# Shaping a minibinder against a DUF1990 protein

The target is a DUF1990 domain-containing protein from Lewinellaceae, possibly one domain of it: MRVSFRRPTPAQLTAFLEKSGGLPFSYSQTGASAGEFPDGFDHDVNAVYLGEGEDLFRRAKDALFNWVMFPPGWTFAWSNGRLPEKGTPVAVVFRLFGLWWLNGARVVYRIDAPVKAGFAYGTLANHIECGEEQFAVELRSDGSVWYTLKAFSRPRFLPARMIYPVARRFQRRFVRHSFLAMKKALAHE

The starting design is a 67-residue minibinder: MDEKSFEDLLAYAKEHDVKVVLSYDKGAPDGDGPKFTVLPVKNLENEDAAFTDPDVENVKEYIKEYA

Predicted structure:
């Protein structure tokens, strides 16, 4: 984890990814977001209806793989131009309390199937939390397209436990703004 | 069980053509327990517009009334 008063530059983000590249996951249940979520974590499942049809599904998939779901202004994901594939290092950046927080994550798995696309990333040893988050879009058998965001998480350290209720409120804000970002991007076609 | 209830809510919202965000929170181990939340997409930026209830039937009722 790194904290700064100013928005990180591309050079700082690249250096952060290099330092994060050798770090282990901060939890042992890697990949659990694809199945039954582990005990001892907070569990969140969120979904929004995007619309209908295979064309919308493909557009939603493209938006997701280009990190469109990260709300601009107070969050972004940085992967140095790499697509989210298993092993892709990610800097998860957010602004809280007037500070920029850099957290290390790594893509655990990718979903790229005819009716479901997405990926999950897990937190690294330089993250303030332990957990995994899955971003997915699904074309259901009735023709509907849904964007889902599933996560399990907990605070990693005792100091992080003190701010965890506030962090949970910002996680919920992230979810709402993520849905807005996706719907806005897809509605302008 | 709770996962099945969430899937039932997704189908219910679709059936009633209600454009919402649906959420399931299992709750912290020492917390409030599991609950469902529905938020109309038109109010996506207003957290206070969300309706939260542990009983999936109350959330279905909200969706039906909103339709």
């Amino acid at each position: 984890m790194r904290v700064s008063f100013r928005r990180p530059t591309p050079a700082q983000l690249t250096a952060f990814l290099e330092k994060s590249g050798g770090l282990p996951f901060s939890y042992s249940q890697t990949g659990a977001s694809a199945g039954e979520f582990p005990d001892g974590f907070d569990h969140d499942v969120n979904a929004v209806y995007l619309g209908e049809g295979e064309d919308l599904f493909r557009r939603a998939k493209d938006a997701l793989f280009n990190w469109v779901m990260f709300p601009p202004g107070w969050t972004f994901a940085w992967s140095n131009g790499r697509l989210p594939e298993k092993g892709t290092p990610v800097a998860v950046v957010f602004r809280l309390f007037g500070l920029w927080w850099l957290n290390g994550a790594r893509v655990v798995y990718r979903i790229d199937a005819p009716v479901k696309a997405g990926f999950a990333y897990g937190t690294l040893a330089n993250h303030i939390e332990c957990g995994e988050e899955q971003f997915a879009v699904e074309l259901r058998s009735d023709g509907s397209v849904w964007y889902t965001l599933k996560a399990f998480s907990r605070p990693r350290f005792l100091p992080a436990r003190m701010i965890y209720p506030v962090a949970r409120r910002f996680q919920r804000r992230f979810v709402r703004h993520s849905f807005l970002a996706m719907k806005k991007a897809l509605a302008h076609e | 069980m709770d996962e099945k209830s969430f899937e039932d809510l997704l189908a219910y919202a679709k059936e009633h053509d209600v454009k919402v965000v649906l959420s399931y929170d299992k709750g912290a181990p020492d917390g409030d327990g599991p609950k469902f939340t529905v938020l109309p997409v038109k109010n996506l930026e207003n957290e206070d517009a969300a309706f939260t209830d542990p009983d999936v039937e109350n959330v279905k009722e909200y969706i039906k009334e909103y339709a």

The site centers on the target strand from Asp42 to Tyr49, which pairs with the binder's first strand. The binder's first helix lies on one side, near target Arg140 and Trp146, and a binder loop lies on the other, against the target helix bearing Arg176 and Phe179.

All structures and binding changes here are computed by a structure prediction model, not measured. Each variant is built on the best design so far, the incumbent, and compared with it. Swaps always name binder residues.

## 1. Phe6Tyr and Leu22Ile

Is it true that Phe6Tyr with Leu22Ile would leave binding unaffected?

Prediction: No, binding would drop sharply. In the incumbent, helix residue Phe6 rests on target Val45, Asn46 and Ala47, while the Leu22 backbone hydrogen-bonds to Ala47. The variant has no reliable pose, so we cannot tell whether the added hydroxyl or the branched strand residue is responsible.

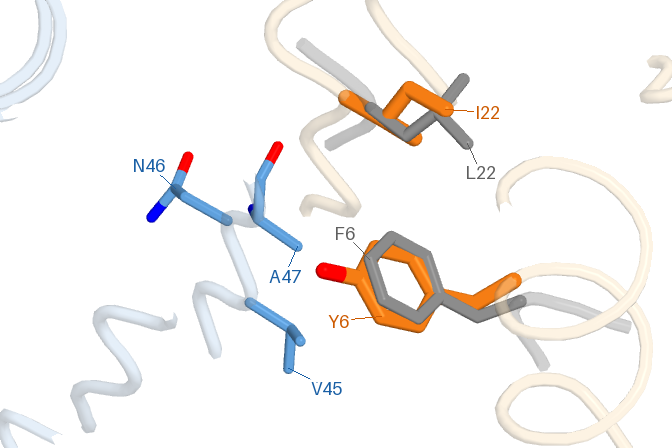
Phe6Tyr and Leu22Ile beside target Val45, Asn46 and Ala47, with old side chains gray, new ones orange and target residues blue. These views use one predicted model apiece and draw its polar contacts as dashes; the discussion ignores those that don't recur across predictions.

## 2. Phe6Trp and Asn43Asp

Is Phe6Trp with Asn43Asp positive, negative or null for affinity?

Prediction: Positive, most likely. Tryptophan covers the same three target residues as phenylalanine, and loop position 43 makes no lasting contact before or after. The contacts do not explain the gain or single out either swap. Both carry forward.

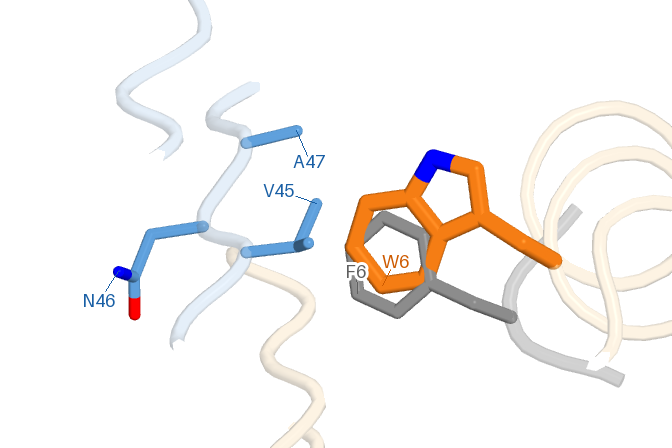
Phe6Trp beside target Val45, Asn46 and Ala47.

## 3. Leu10Phe and Val20Arg

Does Leu10Phe with Val20Arg disrupt association with the target?

Prediction: Yes, severely. Leu10 on the helix and Val20 on the strand both lean on target Trp146, and Val20 also pairs its backbone with target Tyr49. No convincing pose survives the swaps. Extra bulk or charge may be unwelcome in this greasy patch.

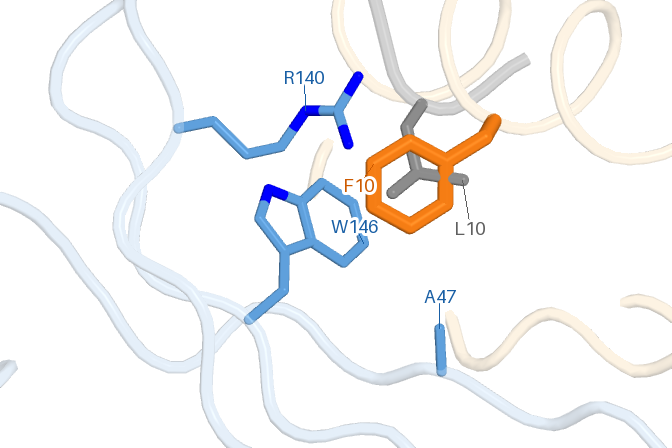
Leu10Phe near target Ala47, Arg140 and Trp146.

## 4. Val41Thr

What affinity change is expected for Val41Thr?

Prediction: A decrease. Loop residue Val41 lies against target Lys183, whereas threonine only grazes it. Trading a methyl for a hydroxyl plausibly weakens nonpolar packing along the lysine. Binder Lys19 also leaves target Tyr49, and a new hydrogen bond from binder Glu45 to target His177 does not compensate.

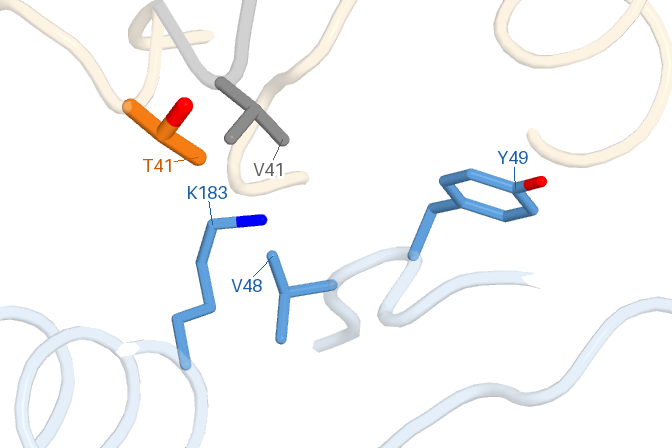
Val41Thr with target Val48, Tyr49 and Lys183.

## 5. Glu7Asp

Would Glu7Asp leave binding as it is?

Prediction: Yes, essentially unaffected. The shorter helix acid keeps the salt bridge to target Arg140 and adds a backbone hydrogen bond to it, while binder Trp6 slips off target Ala47. Either acid seems to serve, and the incumbent keeps Glu7.

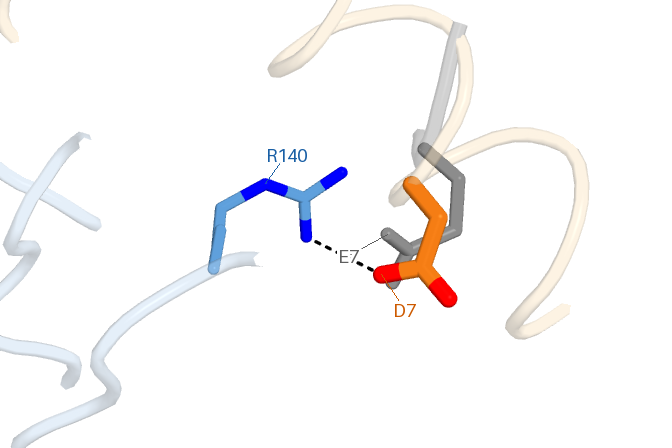
Glu7Asp beside target Arg140.

## 6. Trp6Glu and Glu7Trp

How should we rate Trp6Glu with Glu7Trp for affinity?

Prediction: Strongly negative, most likely. The model cannot place this variant with confidence. One swap replaces the ring covering target Val45 and Ala47 with a charge, and the other removes the acid facing target Arg140. Either mismatch could be costly.

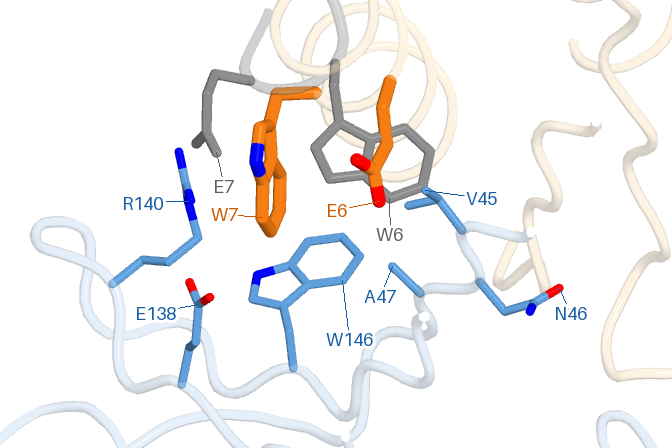
Trp6Glu and Glu7Trp near target Val45, Ala47, Glu138, Arg140 and Trp146.

## 7. Lys14His and Lys19Tyr

Does Lys14His with Lys19Tyr disturb association?

Prediction: Yes, association is badly disrupted. At helix position 14, histidine gives up lysine's salt bridge to target Glu52 and settles against target Tyr49 and Trp146. Loop position 19 moves from Tyr49 to target Val175, Arg176 and Phe179, while binder Leu44 loses Phe179. These changed partners suggest that the binder has shifted.

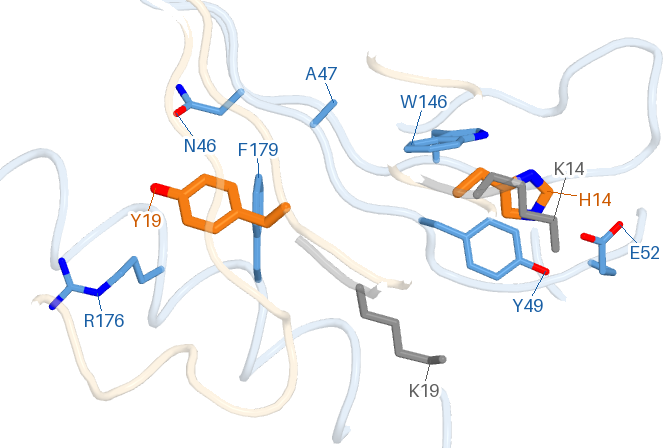
Lys14His and Lys19Tyr, with the old binder laid onto the new pose, near target Tyr49, Glu52, Trp146 and Phe179.

## 8. Val20Phe and Val21Phe

What is the expected affinity change for Val20Phe with Val21Phe?

Prediction: A large decrease. Position 20 loses its backbone bond to target Tyr49 and its packing on target Trp146. Position 21 keeps target Phe179 but trades target Val48 for Asn46 and Val175. Two rings probably pry the paired strands apart, though their separate effects are unknown.

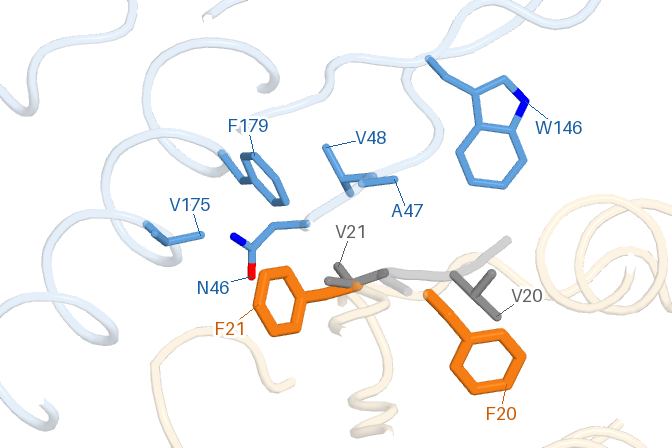
Val20Phe and Val21Phe among target Ala47, Val48, Trp146, Val175 and Phe179.

## 9. Ser23Leu

Is it true that Ser23Leu would make no difference to binding?

Prediction: No, binding would fall steeply. Strand residue Ser23 hydrogen-bonds to target Asn46, while leucine can only press against it. Binder Leu44 also loses target Phe179. Despite new contacts elsewhere, the result suggests that a small polar group fits here.

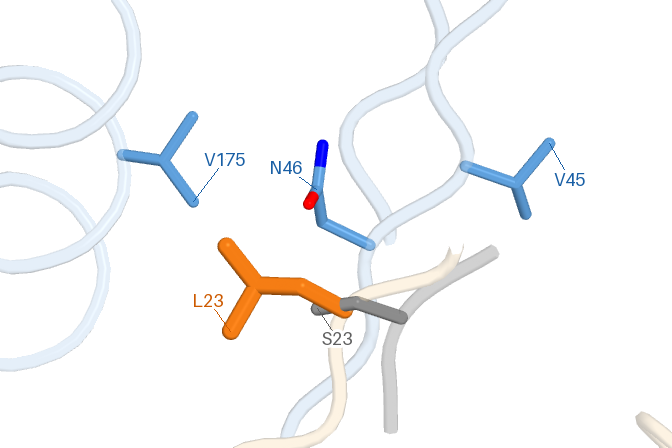
Ser23Leu near target Val45, Asn46 and Val175.

## 10. Trp6Phe and Lys14Arg

Is Trp6Phe with Lys14Arg positive, negative or null for affinity?

Prediction: Positive, most likely. The restored Phe6 still covers target Val45 and Ala47. Lys14 forms a salt bridge with target Glu52, but arginine bridges both Glu52 and Asp142 and hydrogen-bonds to the Asp142 backbone. Its broad charged head plausibly suits these acids, although neither swap is isolated. Both join the incumbent.

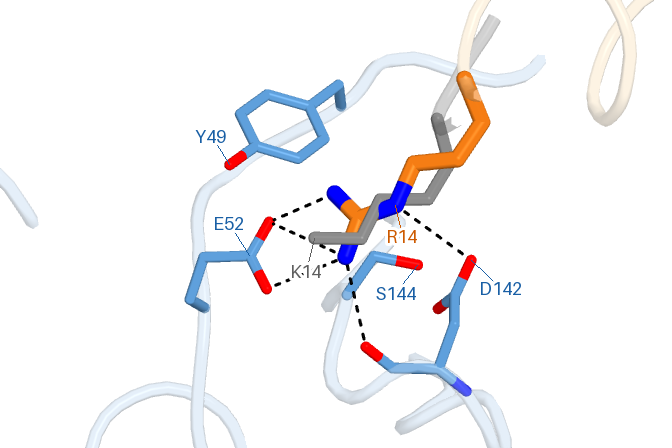
Lys14Arg with target Tyr49, Glu52, Asp142 and Ser144.

## 11. Glu7Asp and Ser23Asn

Does Glu7Asp with Ser23Asn disrupt association?

Prediction: Yes, association is weakened. Asp7 retains the bridge to target Arg140, and Asn23 both hydrogen-bonds to and presses on target Asn46, but binder Arg14 loses its bridge to target Asp142. Since Glu7Asp was neutral on an earlier incumbent, suspicion falls on the added bulk at 23.

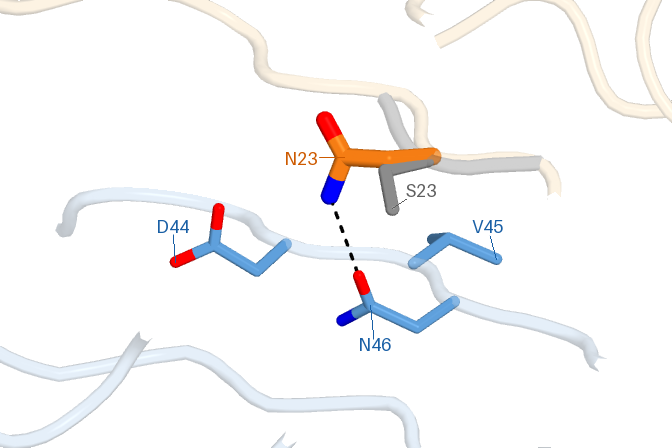
Ser23Asn beside target Asp44, Val45 and Asn46.

## 12. Leu10Val

What should we expect of affinity with Leu10Val?

Prediction: A decrease. Valine keeps leucine's contact with target Trp146 and adds target Arg140, yet binder Met1 and Tyr24 both come off target Val45. A shorter side chain, less suited to a helix, may subtly reseat the binder.

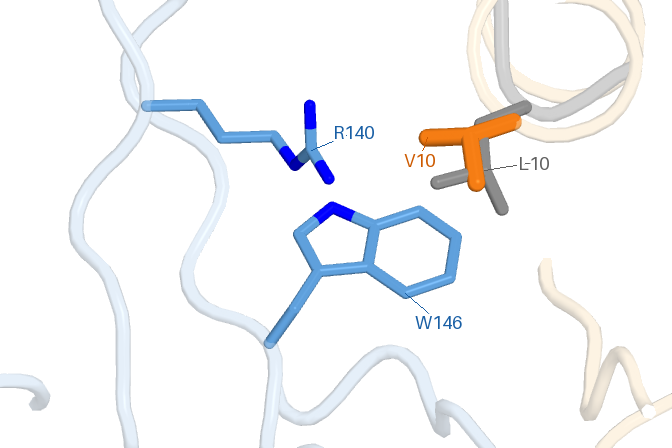
Leu10Val beside target Arg140 and Trp146.

## 13. Arg14Tyr and Ala28Ser

Would Arg14Tyr with Ala28Ser leave binding unchanged?

Prediction: No, binding would drop greatly. No dependable pose emerges. Tyrosine cannot form salt bridges with target Glu52 and Asp142, and serine adds polarity where loop residue Ala28 meets target Tyr164. The lost charge is a plausible cause, but serine may contribute.

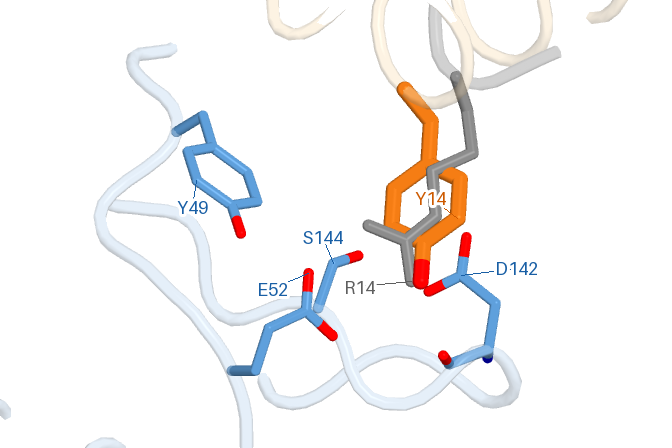
Arg14Tyr, with the variant laid onto the earlier design's pose, near target Tyr49, Glu52, Asp142 and Ser144.

## 14. Arg14Leu and Leu44Tyr

How does Arg14Leu with Leu44Tyr rate for affinity?

Prediction: Very negative, most likely. Leu14 abandons both target acids for target Tyr49 and Trp146. In the loop, Tyr44 keeps leucine's contacts with target Phe179 and Leu180 and adds a hydrogen bond to the target Arg176 backbone. Every variant lacking a positive charge at 14 fares poorly, which implicates that loss, though each carries a second swap.

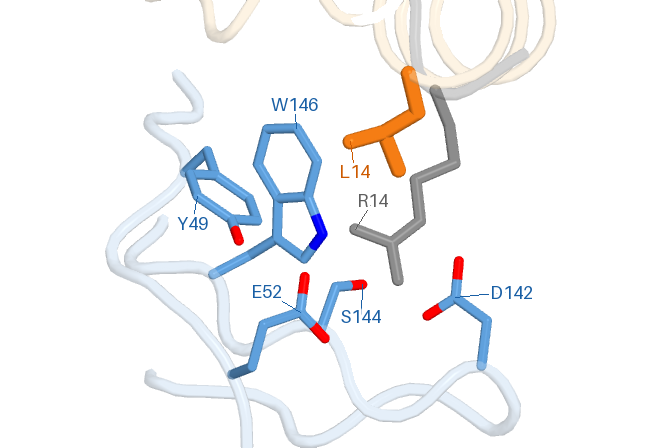
Arg14Leu among target Tyr49, Glu52, Asp142, Ser144 and Trp146.

## 15. Val21Ala

Does Val21Ala disrupt association with the target?

Prediction: No, association is promoted. Alanine touches target Val48 and Phe179 just as valine does, so the contacts alone do not explain the gain. A smaller side chain may let the strands sit more comfortably, consistent with the poor showing of the variant containing Phe21. Ala21 carries forward.

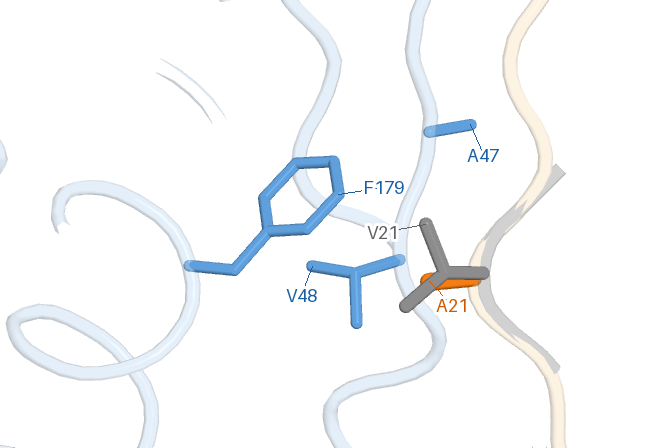
Val21Ala beside target Ala47, Val48 and Phe179.

## 16. Leu22Phe

What is the expected affinity change for Leu22Phe?

Prediction: A decrease. The backbone bond to target Ala47 persists, but binder Val20 loses target Trp146. The ring may disturb neighboring packing, which backbone pairing alone cannot protect.

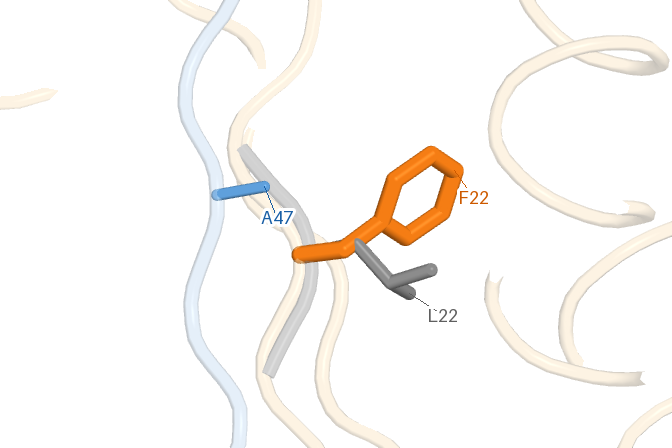
Leu22Phe beside target Ala47.

## The resulting design

The best design overall is variant 15: MDEKSFEDLLAYAREHDVKVALSYDKGAPDGDGPKFTVLPVKDLENEDAAFTDPDVENVKEYIKEYA

It differs from the start by Lys14Arg, Val21Ala and Asn43Asp. Its interface is modelled with confidence, and its predicted binding is far better.

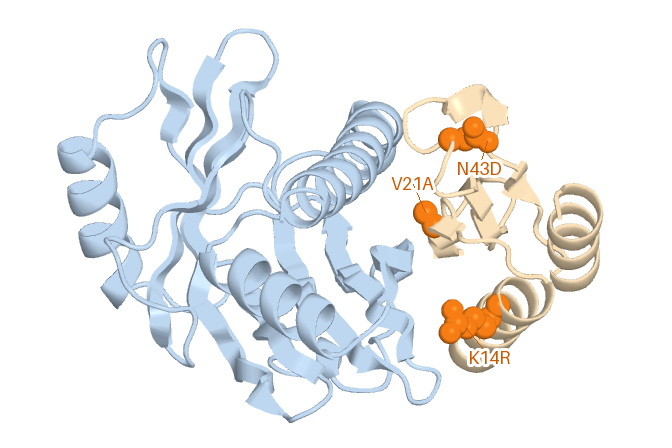
The final complex, with the target pale blue, the binder pale orange and the side chains that differ from the start as orange spheres.

## What this target wants

The predictions favor a binder strand whose backbone at positions 20, 22, 24 and 26 pairs with target Tyr49, Ala47, Val45 and His43. Its central side chains should stay modest: valine at 20, alanine at 21, leucine at 22 and serine at 23 for target Asn46.

On the helix, they favor phenylalanine or tryptophan at 6 over target Val45 and Ala47, an acid at 7 for target Arg140, leucine at 10 against target Trp146, and a positive charge at 14, apparently best as arginine, for target Glu52 and Asp142.

In the loop, valine is preferred to threonine at 41, and the best design keeps Leu44 on target Phe179 and Leu180. Binder Asp25, Asp30 and Glu47 meet target Arg168, Arg161 and Arg176, though no swap tests them.

The predictions argue against crowding strand positions 20 to 23, shortening Leu10 or removing the charge at 14, and new contacts elsewhere do not make up for those changes.